An arginine flanked by three phenylalanines marks the binding site on the target, a bacterial putative restriction endonuclease domain-containing protein. The binder is a helical minibinder of 68 residues. All structures and binding effects described here are computed, and none is measured.

Target sequence: MIQGEWTYEDYLNLPDDGCRYEIIEGILYMSNAPSFDHQYTVMEIAFNLKSFVNQNQLGYVLTAPFEIHLAEKTRPVQPDVFFIGAERGLLRGAKYFDGSPDLVVEVLSPSTRRFDQFTKFRAYEKAQVPEYWIADPKSRLVQVYTLENQEYVLLGDFMGDEVIESKVLAGLKIMADSLFNIGG

Starting binder sequence: MKELIKRVDDRMDQLEDEVYMVMYLIIFGDKEDKENLKWLEETLQAKQDEYEVLFKLRQALKEIRRNQ

Computed backbone of the complex, before any changes:
């Protein structure tokens, strides 16, 4: 297989080996099984977003594995947590979502390379995902990016007792440290 | 400033392809050729280091443009 030429059909024939596979601009990306800290933070974010979204009937919050098809050569991506607004047409029984979610979250793990983090940043920006969160359990930091003039701008770095800001989910109240700490 | 950011983005796109090609060669290459494997790993690190520098430059240039 020539790099840059991976297709969705090729992805469907990949082994079921416990790894998560993504295709970004035709390049196959593989990630290792997640850690406890990674999964803890994923579940805390998903719970908080889902609670807010359901209370306000805004749409759907899901976690990986679930395929997001951002573009012909960037499908699937499988963000750790994502929000899709009710109006975006995600139907019961769907096996993937065609389009850009309204909010995407990636939770870092010890094995996450800076290169992989930066390429995903640019991929979500290119796809015009309106809000993108990077959560790092090691530093206990959440960075939130939003689009301005089609480019990501840092809305804020949030840690400790700071309340995370979201433009897509206006009124959301999450203390940053609650996502990383069982005891507090 | 828009043209400079585009040139940085174009180089970063090129580096993505190069990084993945080097990773492919590491994964599927001759593991017993220790000198070549060492060269590939050093090349991979250098390309990833360049990519990180360019990402930071990209974000800085966008910030400057935004404040103009």
């Amino acid at each position: 297989m020539i790099q840059g030429e991976w297709t969705y059909e090729d992805y469907l024939n990949l082994p079921d080996d416990g790894c998560r596979y993504e295709i970004i601009e035709g390049i196959l990306y593989m990630s290792n099984a997640p850690s406890f800290d990674h999964q803890y933070t994923v579940m805390e974010i998903a719970f908080n977003l889902k609670s807010f979204v359901n209370q306000n009937q805004l749409g759907y919050v899901l976690t990986a594995p679930f395929e997001i098809h951002l573009a012909e050569k960037t499908r699937p991506v499988q963000p750790d947590v994502f929000f899709i607004g009710a109006e975006r047409g995600l139907l019961r029984g769907a096996k993937y979502f065609d389009g850009s979610p309204d909010l995407v979250v990636e939770v870092l793990s010890p094995s996450t390379r800076r290169f992989d983090q930066f390429t995903k940043f640019r991929a979500y920006e290119k796809a015009q995902v309106p809000e993108y969160w990077i959560a790092d359990p090691k530093s206990r930091l959440v960075q939130v990016y939003t689009l301005e003039n089609q480019e990501y701008v840092l809305l804020g770095d949030f840690m400790g007792d700071e309340v995370i800001e979201s433009k897509v989910l206006a009124g959301l109240k999450i203390m940053a440290d609650s996502l990383f700490n069982i005891g507090g | 400033m828009k043209e400079l950011i585009k040139r940085v983005d174009d180089r970063m796109d090129q580096l993505e392809d190069e990084v993945y090609m080097v990773m492919y060669l590491i994964i599927f290459g001759d593991k017993e050729d220790k000198e070549n494997l060492k060269w590939l790993e050093e090349t991979l690190q250098a390309k990833q280091d360049e990519y990180e520098v360019l990402f930071k430059l990209r974000q800085a240039l966008k910030e400057i443009r935004r404040n103009q």

That arginine, target R122, forms salt bridges with D9, D13 and E16 on binder helix 1 and a hydrogen bond with Y51 on binder helix 2. Binder Y51 and F55 between them cover target F115, F118 and F121. Farther along helix 2, basic side chains meet target E125 and E151. The starting design is the first running best.

## Trial 1: Y20I/Q59V

The Y20I/Q59V variant is predicted to bind far worse than the starting design. Binder Y20, on helix 1, originally rests against target Q3, I27 and F115, and binder Q59, on helix 2, against target F121. The variant cannot be placed reliably, so its contacts are unknown. Both new side chains are β-branched, which may suit these helical positions poorly.

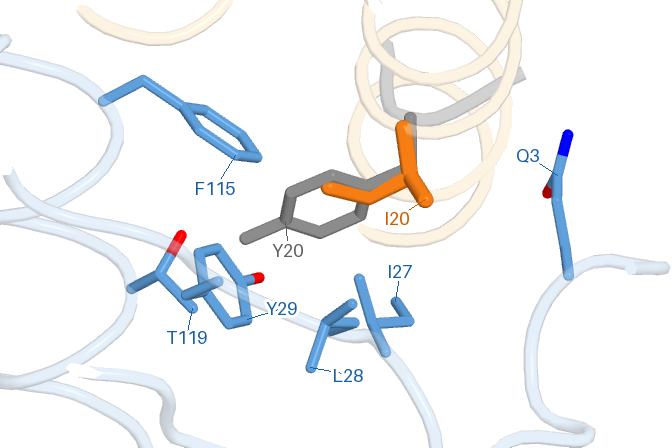
Y20I is shown with the old side chain in gray, the new one in orange and target residues, including Q3, I27 and F115, in blue. These views use one predicted model apiece and draw its polar contacts as dashes; only those that persist from model to model count as bonds in the text.

## Trial 2: Y51I/K62N

For Y51I/K62N, the predicted effect is strongly negative. Binder Y51 contacts target F115, F118 and T119 while hydrogen-bonding to R122, and binder K62 pairs with target E125 and E151. No dependable binding geometry emerges, plausibly because isoleucine lacks both ring and hydroxyl and asparagine carries no charge.

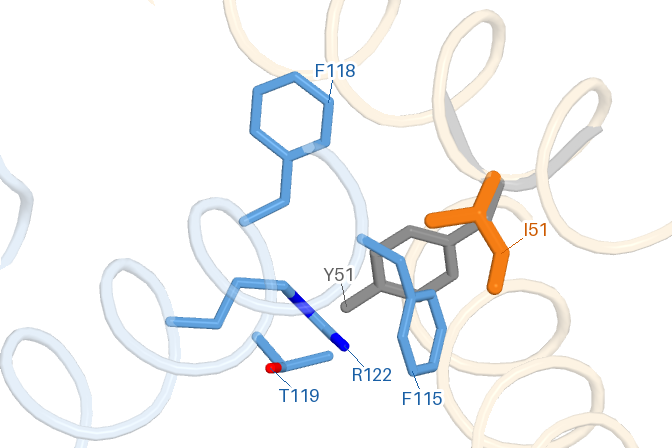
Y51I, overlaid on the earlier design's pose, appears with target F115, F118, T119 and R122.

## Trial 3: E16M/E52W

E16M/E52W is expected to reduce affinity sharply. Each original glutamate does two jobs: binder E16 lies against target F115 and T119 and pairs with R122, while binder E52 lies against target F118 and pairs with R114. The new arrangement is uncertain, but hydrophobic replacements would deprive each target arginine of a countercharge.

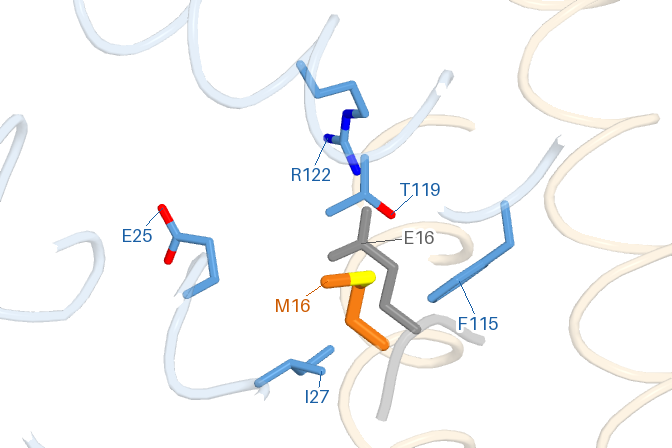
E16M is drawn among target I27, F115, T119 and R122.

## Trial 4: F55R/K62R

With F55R/K62R, the design is predicted to bind much more weakly. Binder F55 normally sits against target F118 and F121, and the variant finds no convincing placement. A charge facing those rings seems the likelier cause, since arginine at binder position 62 preserves the positive charge that complements target E125 and E151.

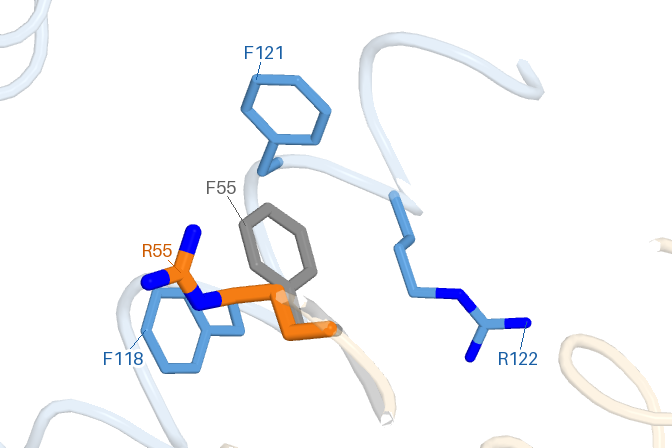
F55R is superimposed on the earlier pose beside target F118, F121 and R122.

## Trial 5: Y51L/R58E/K62L

Y51L/R58E/K62L is predicted to be damaging. Binder R58 pairs with target E125 but also lies near the like charge of target R122, so glutamate could trade one repulsion for another. The leucines, meanwhile, cannot supply the hydrogen bond of binder Y51 or the salt bridges of K62. The modelled complex is too uncertain to apportion the loss.

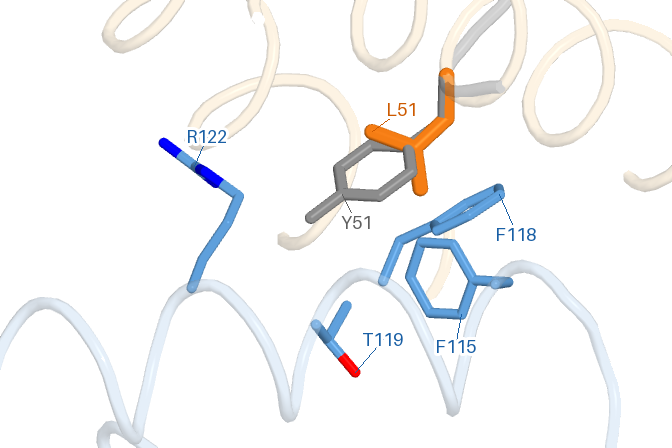
Y51L, laid onto the earlier pose, is shown with target F115, F118, T119 and R122.

## Trial 6: M23N/Q48M

The predicted effect of M23N/Q48M is negative. Binder M23, on helix 1, only grazes target R113, and binder Q48, on helix 2, leans on target F115. These modest contacts do not explain the result, and the variant's own are unresolved. Asparagine's low helix propensity may contribute.

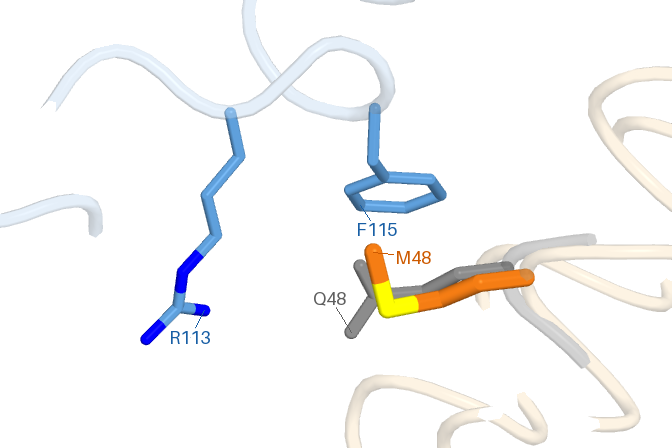
Q48M is overlaid on the earlier pose near target R113 and F115.

## Trial 7: D13E/F55Y/R65D

D13E/F55Y/R65D is predicted to bind far worse. The substitutions lengthen an acid paired with target R122, add a hydroxyl to the ring facing target F118 and F121, and reverse a charge paired with target E151. Repulsion from E151 or burial of the hydroxyl could be costly, although no reliable structure supports either explanation.

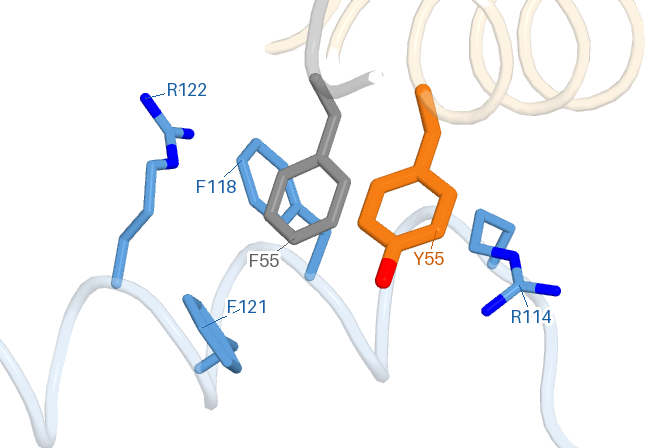
F55Y appears alongside target R114, F118, F121 and R122.

## Trial 8: E16I/Q48A/R66K

A large loss of affinity is expected from E16I/Q48A/R66K. Isoleucine removes the binder E16 salt bridge to target R122, alanine offers target F115 less surface, and lysine alters the side chain resting on target V153. The first two look more disruptive chemically, but the variant's position on the target is undetermined.

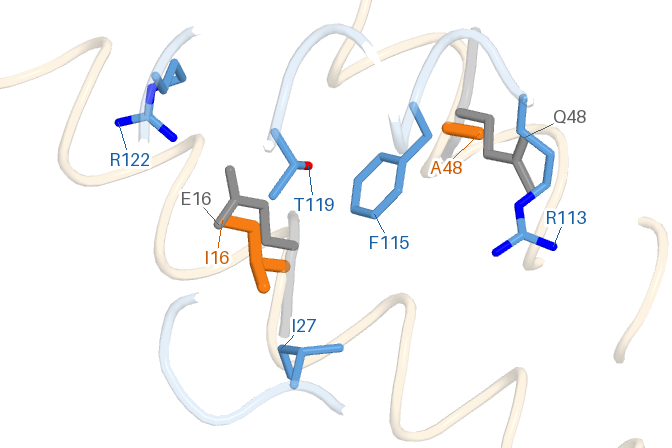
E16I and Q48A are shown with target I27, R113, F115, T119 and R122.

## Trial 9: V19M/Y51H/R58E

V19M/Y51H/R58E is predicted to be severely damaging, leaving the starting design as the running best. Binder V19, on helix 1, touches target F115, where methionine might crowd the fit. Histidine may fall short of the tyrosine's hydrogen bond to target R122, and glutamate would face the like charge of target E125. These remain inferences because the variant does not dock convincingly.

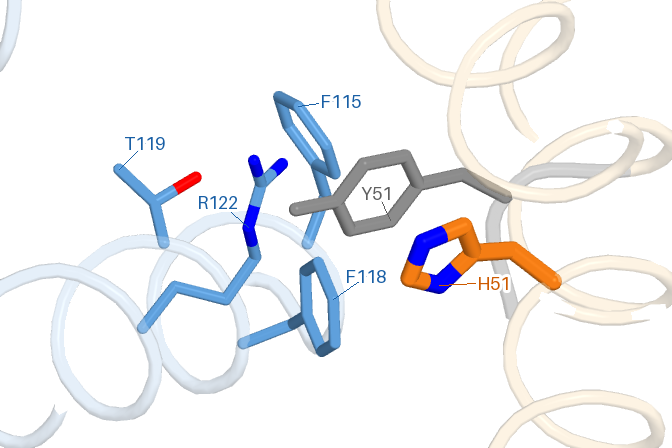
Y51H is drawn with target F115, F118, T119 and R122.

## Trial 10: Q48M/K62R

Q48M/K62R is predicted to bind more tightly and becomes the running best. The partners stay the same: binder M48 lies against target F115, and binder R62 forms salt bridges with target E125 and E151. Methionine may suit the aromatic surface better than a polar amide does, though neither substitution is tested alone. Both appear in earlier losing variants, which points toward F55R and M23N as the liabilities in trials 4 and 6.

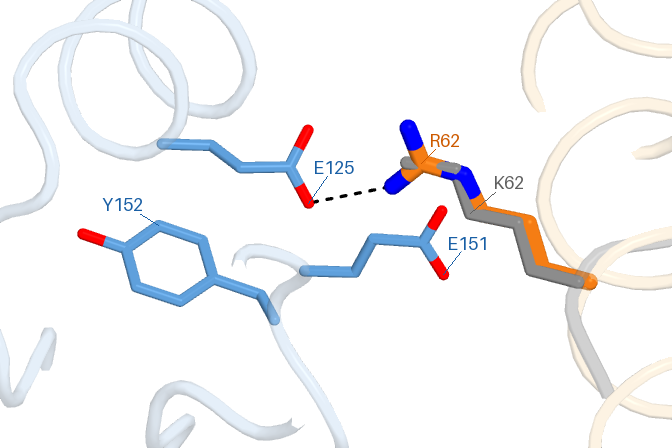
K62R appears beside target E125, E151 and Y152.

## Trial 11: F55I/Q59I

Against the new running best, F55I/Q59I has a strongly negative predicted effect. Binder F55 now contacts target F118, F121 and R122, with binder Q59 also covering F121. No trustworthy fit is found for the variant. Two β-branched side chains one turn apart probably reproduce that surface poorly, suggesting that hydrophobicity alone is insufficient here.

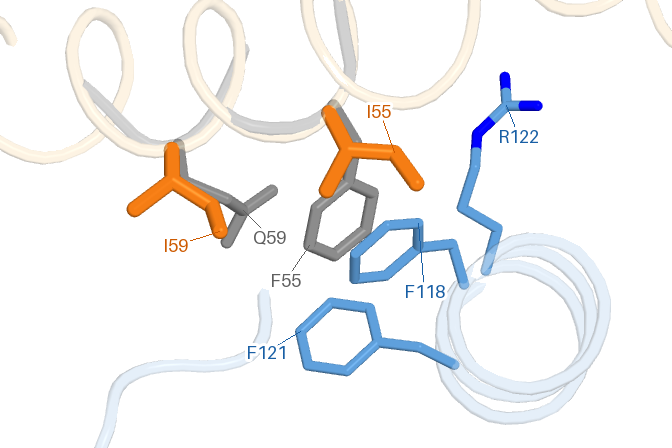
F55I and Q59I are superimposed on the earlier pose with target F118, F121 and R122.

## Trial 12: E16Y/Q59P

E16Y/Q59P is predicted to bind much more weakly. As with methionine and isoleucine, tyrosine at binder position 16 gives up the charge that pairs with target R122. Proline, which lacks a backbone amide hydrogen, may also distort helix 2 where it meets target F121. Either could explain why the binding mode becomes uncertain.

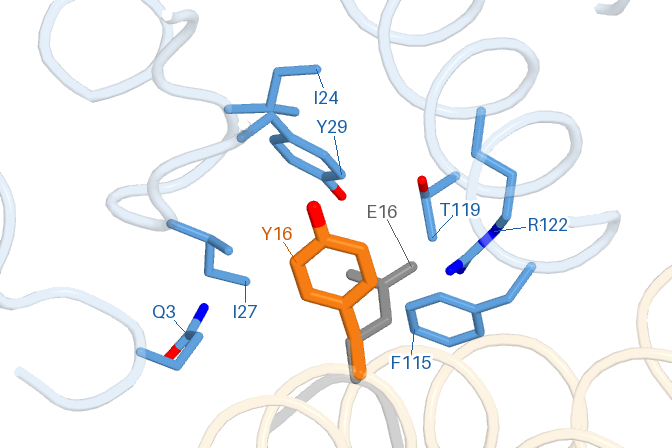
E16Y, laid onto the earlier pose, is shown among target I27, F115, T119 and R122.

## Trial 13: D13P/M21S/R62K

D13P/M21S/R62K is expected to reduce affinity greatly. Binder D13 forms a salt bridge with target R122, whereas binder M21 merely brushes target I2, and lysine at binder position 62 already pairs with target E125 and E151 in the starting design. The new contacts cannot be assigned, but proline is the main suspect because it removes an acid and may break helix 1.

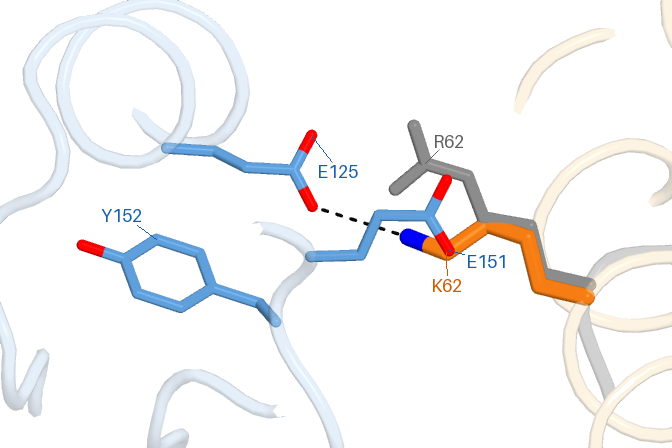
R62K is drawn near target E125, E151 and Y152.

## Trial 14: Y20Q/M23Q

Y20Q/M23Q is expected to enhance affinity, and both substitutions are carried forward. Beforehand, binder Y20 contacts target I27, Y29 and F115 and hydrogen-bonds to Y29. Binder Q20 instead rests on target Q3 and I27, while Q23 skims target R113 as the methionine does. Elsewhere, binder M48 gains contact with R113, and binder K56 no longer sits near the like charge of target R114. The benefit may therefore be indirect. A ring at binder position 20 appears dispensable, so its loss alone is unlikely to explain trial 1.

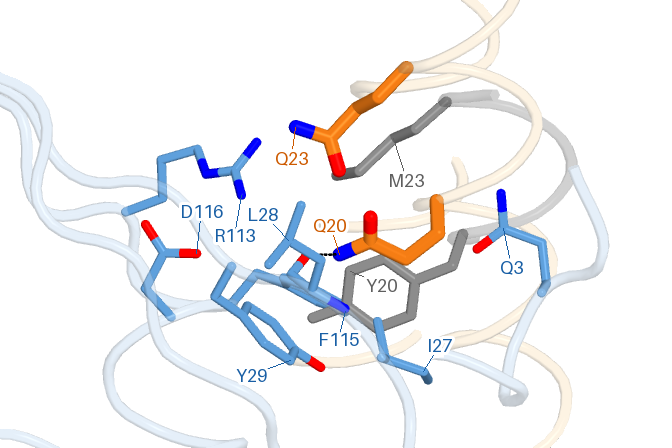
Y20Q and M23Q are shown with target Q3, I27, Y29, R113 and F115.

## Trial 15: Y24F/K56I/R62K

Y24F/K56I/R62K is predicted to be advantageous and replaces the running best. On helix 1, binder Y24 lies against target M1, which F24 hardly reaches. On helix 2, neither K56 nor I56 makes a persistent target contact, and K62 retains the salt bridges to target E125 and E151. The contacts do not account for the gain.

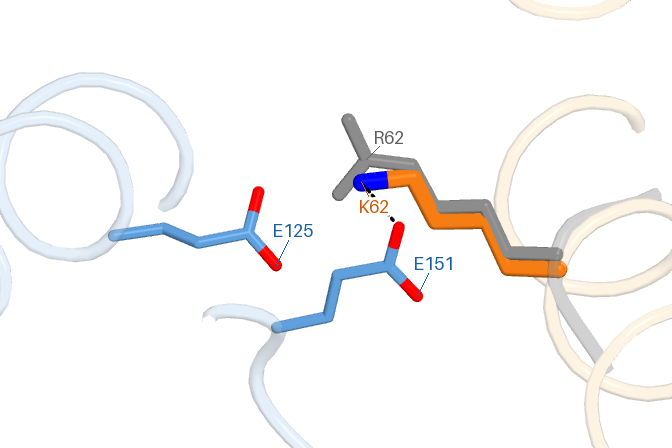
R62K appears with target E125 and E151.

## The final design

The overall best is the trial 15 design, which is predicted to bind far better than the start and has a confidently modelled interface. It carries Y20Q/M23Q/Y24F/Q48M/K56I, with binder position 62 back at lysine.

Final binder sequence: MKELIKRVDDRMDQLEDEVQMVQFLIIFGDKEDKENLKWLEETLQAKMDEYEVLFILRQALKEIRRNQ

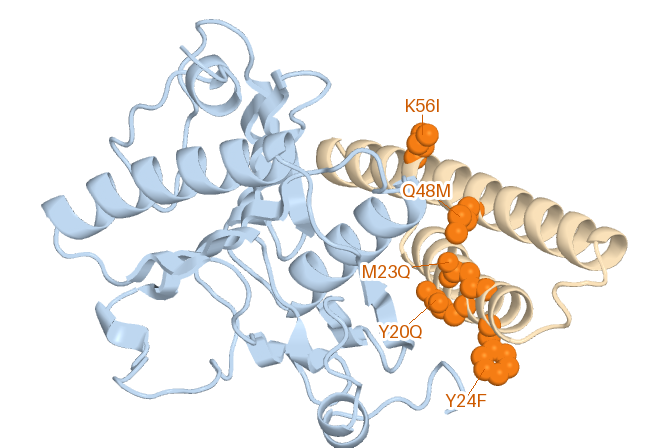
The final complex shows the target in pale blue and the binder in pale orange, with side chains that differ from the start as orange spheres.

## What the target wants

The predictions favor a binder that surrounds target R122 with acids and covers the neighbouring phenylalanines. Binder D9, D13 and E16 supply the charge, with M12 lying against the arginine. Binder Y51 combines aromatic packing with a hydrogen bond, and F55 covers target F118 and F121. Binder V19 and M48 add nonpolar contact with target F115, and Q59 rests on target F121.

Around this core, the favored charges are complementary: an acid at binder position 52 for target R114, and bases at 58, 62, 65 and 66 for target E125 and E151. Either lysine or arginine serves at 62. The edge allows more variation, accepting glutamine at binder positions 20 and 23, phenylalanine at 24 and isoleucine at 56.

The predictions disfavor replacing binder E16, Y51 or F55, removing or reversing paired charges, placing proline within the helices, and using β-branched residues at position 59. Because every trial combines substitutions, these preferences for individual positions remain inferences.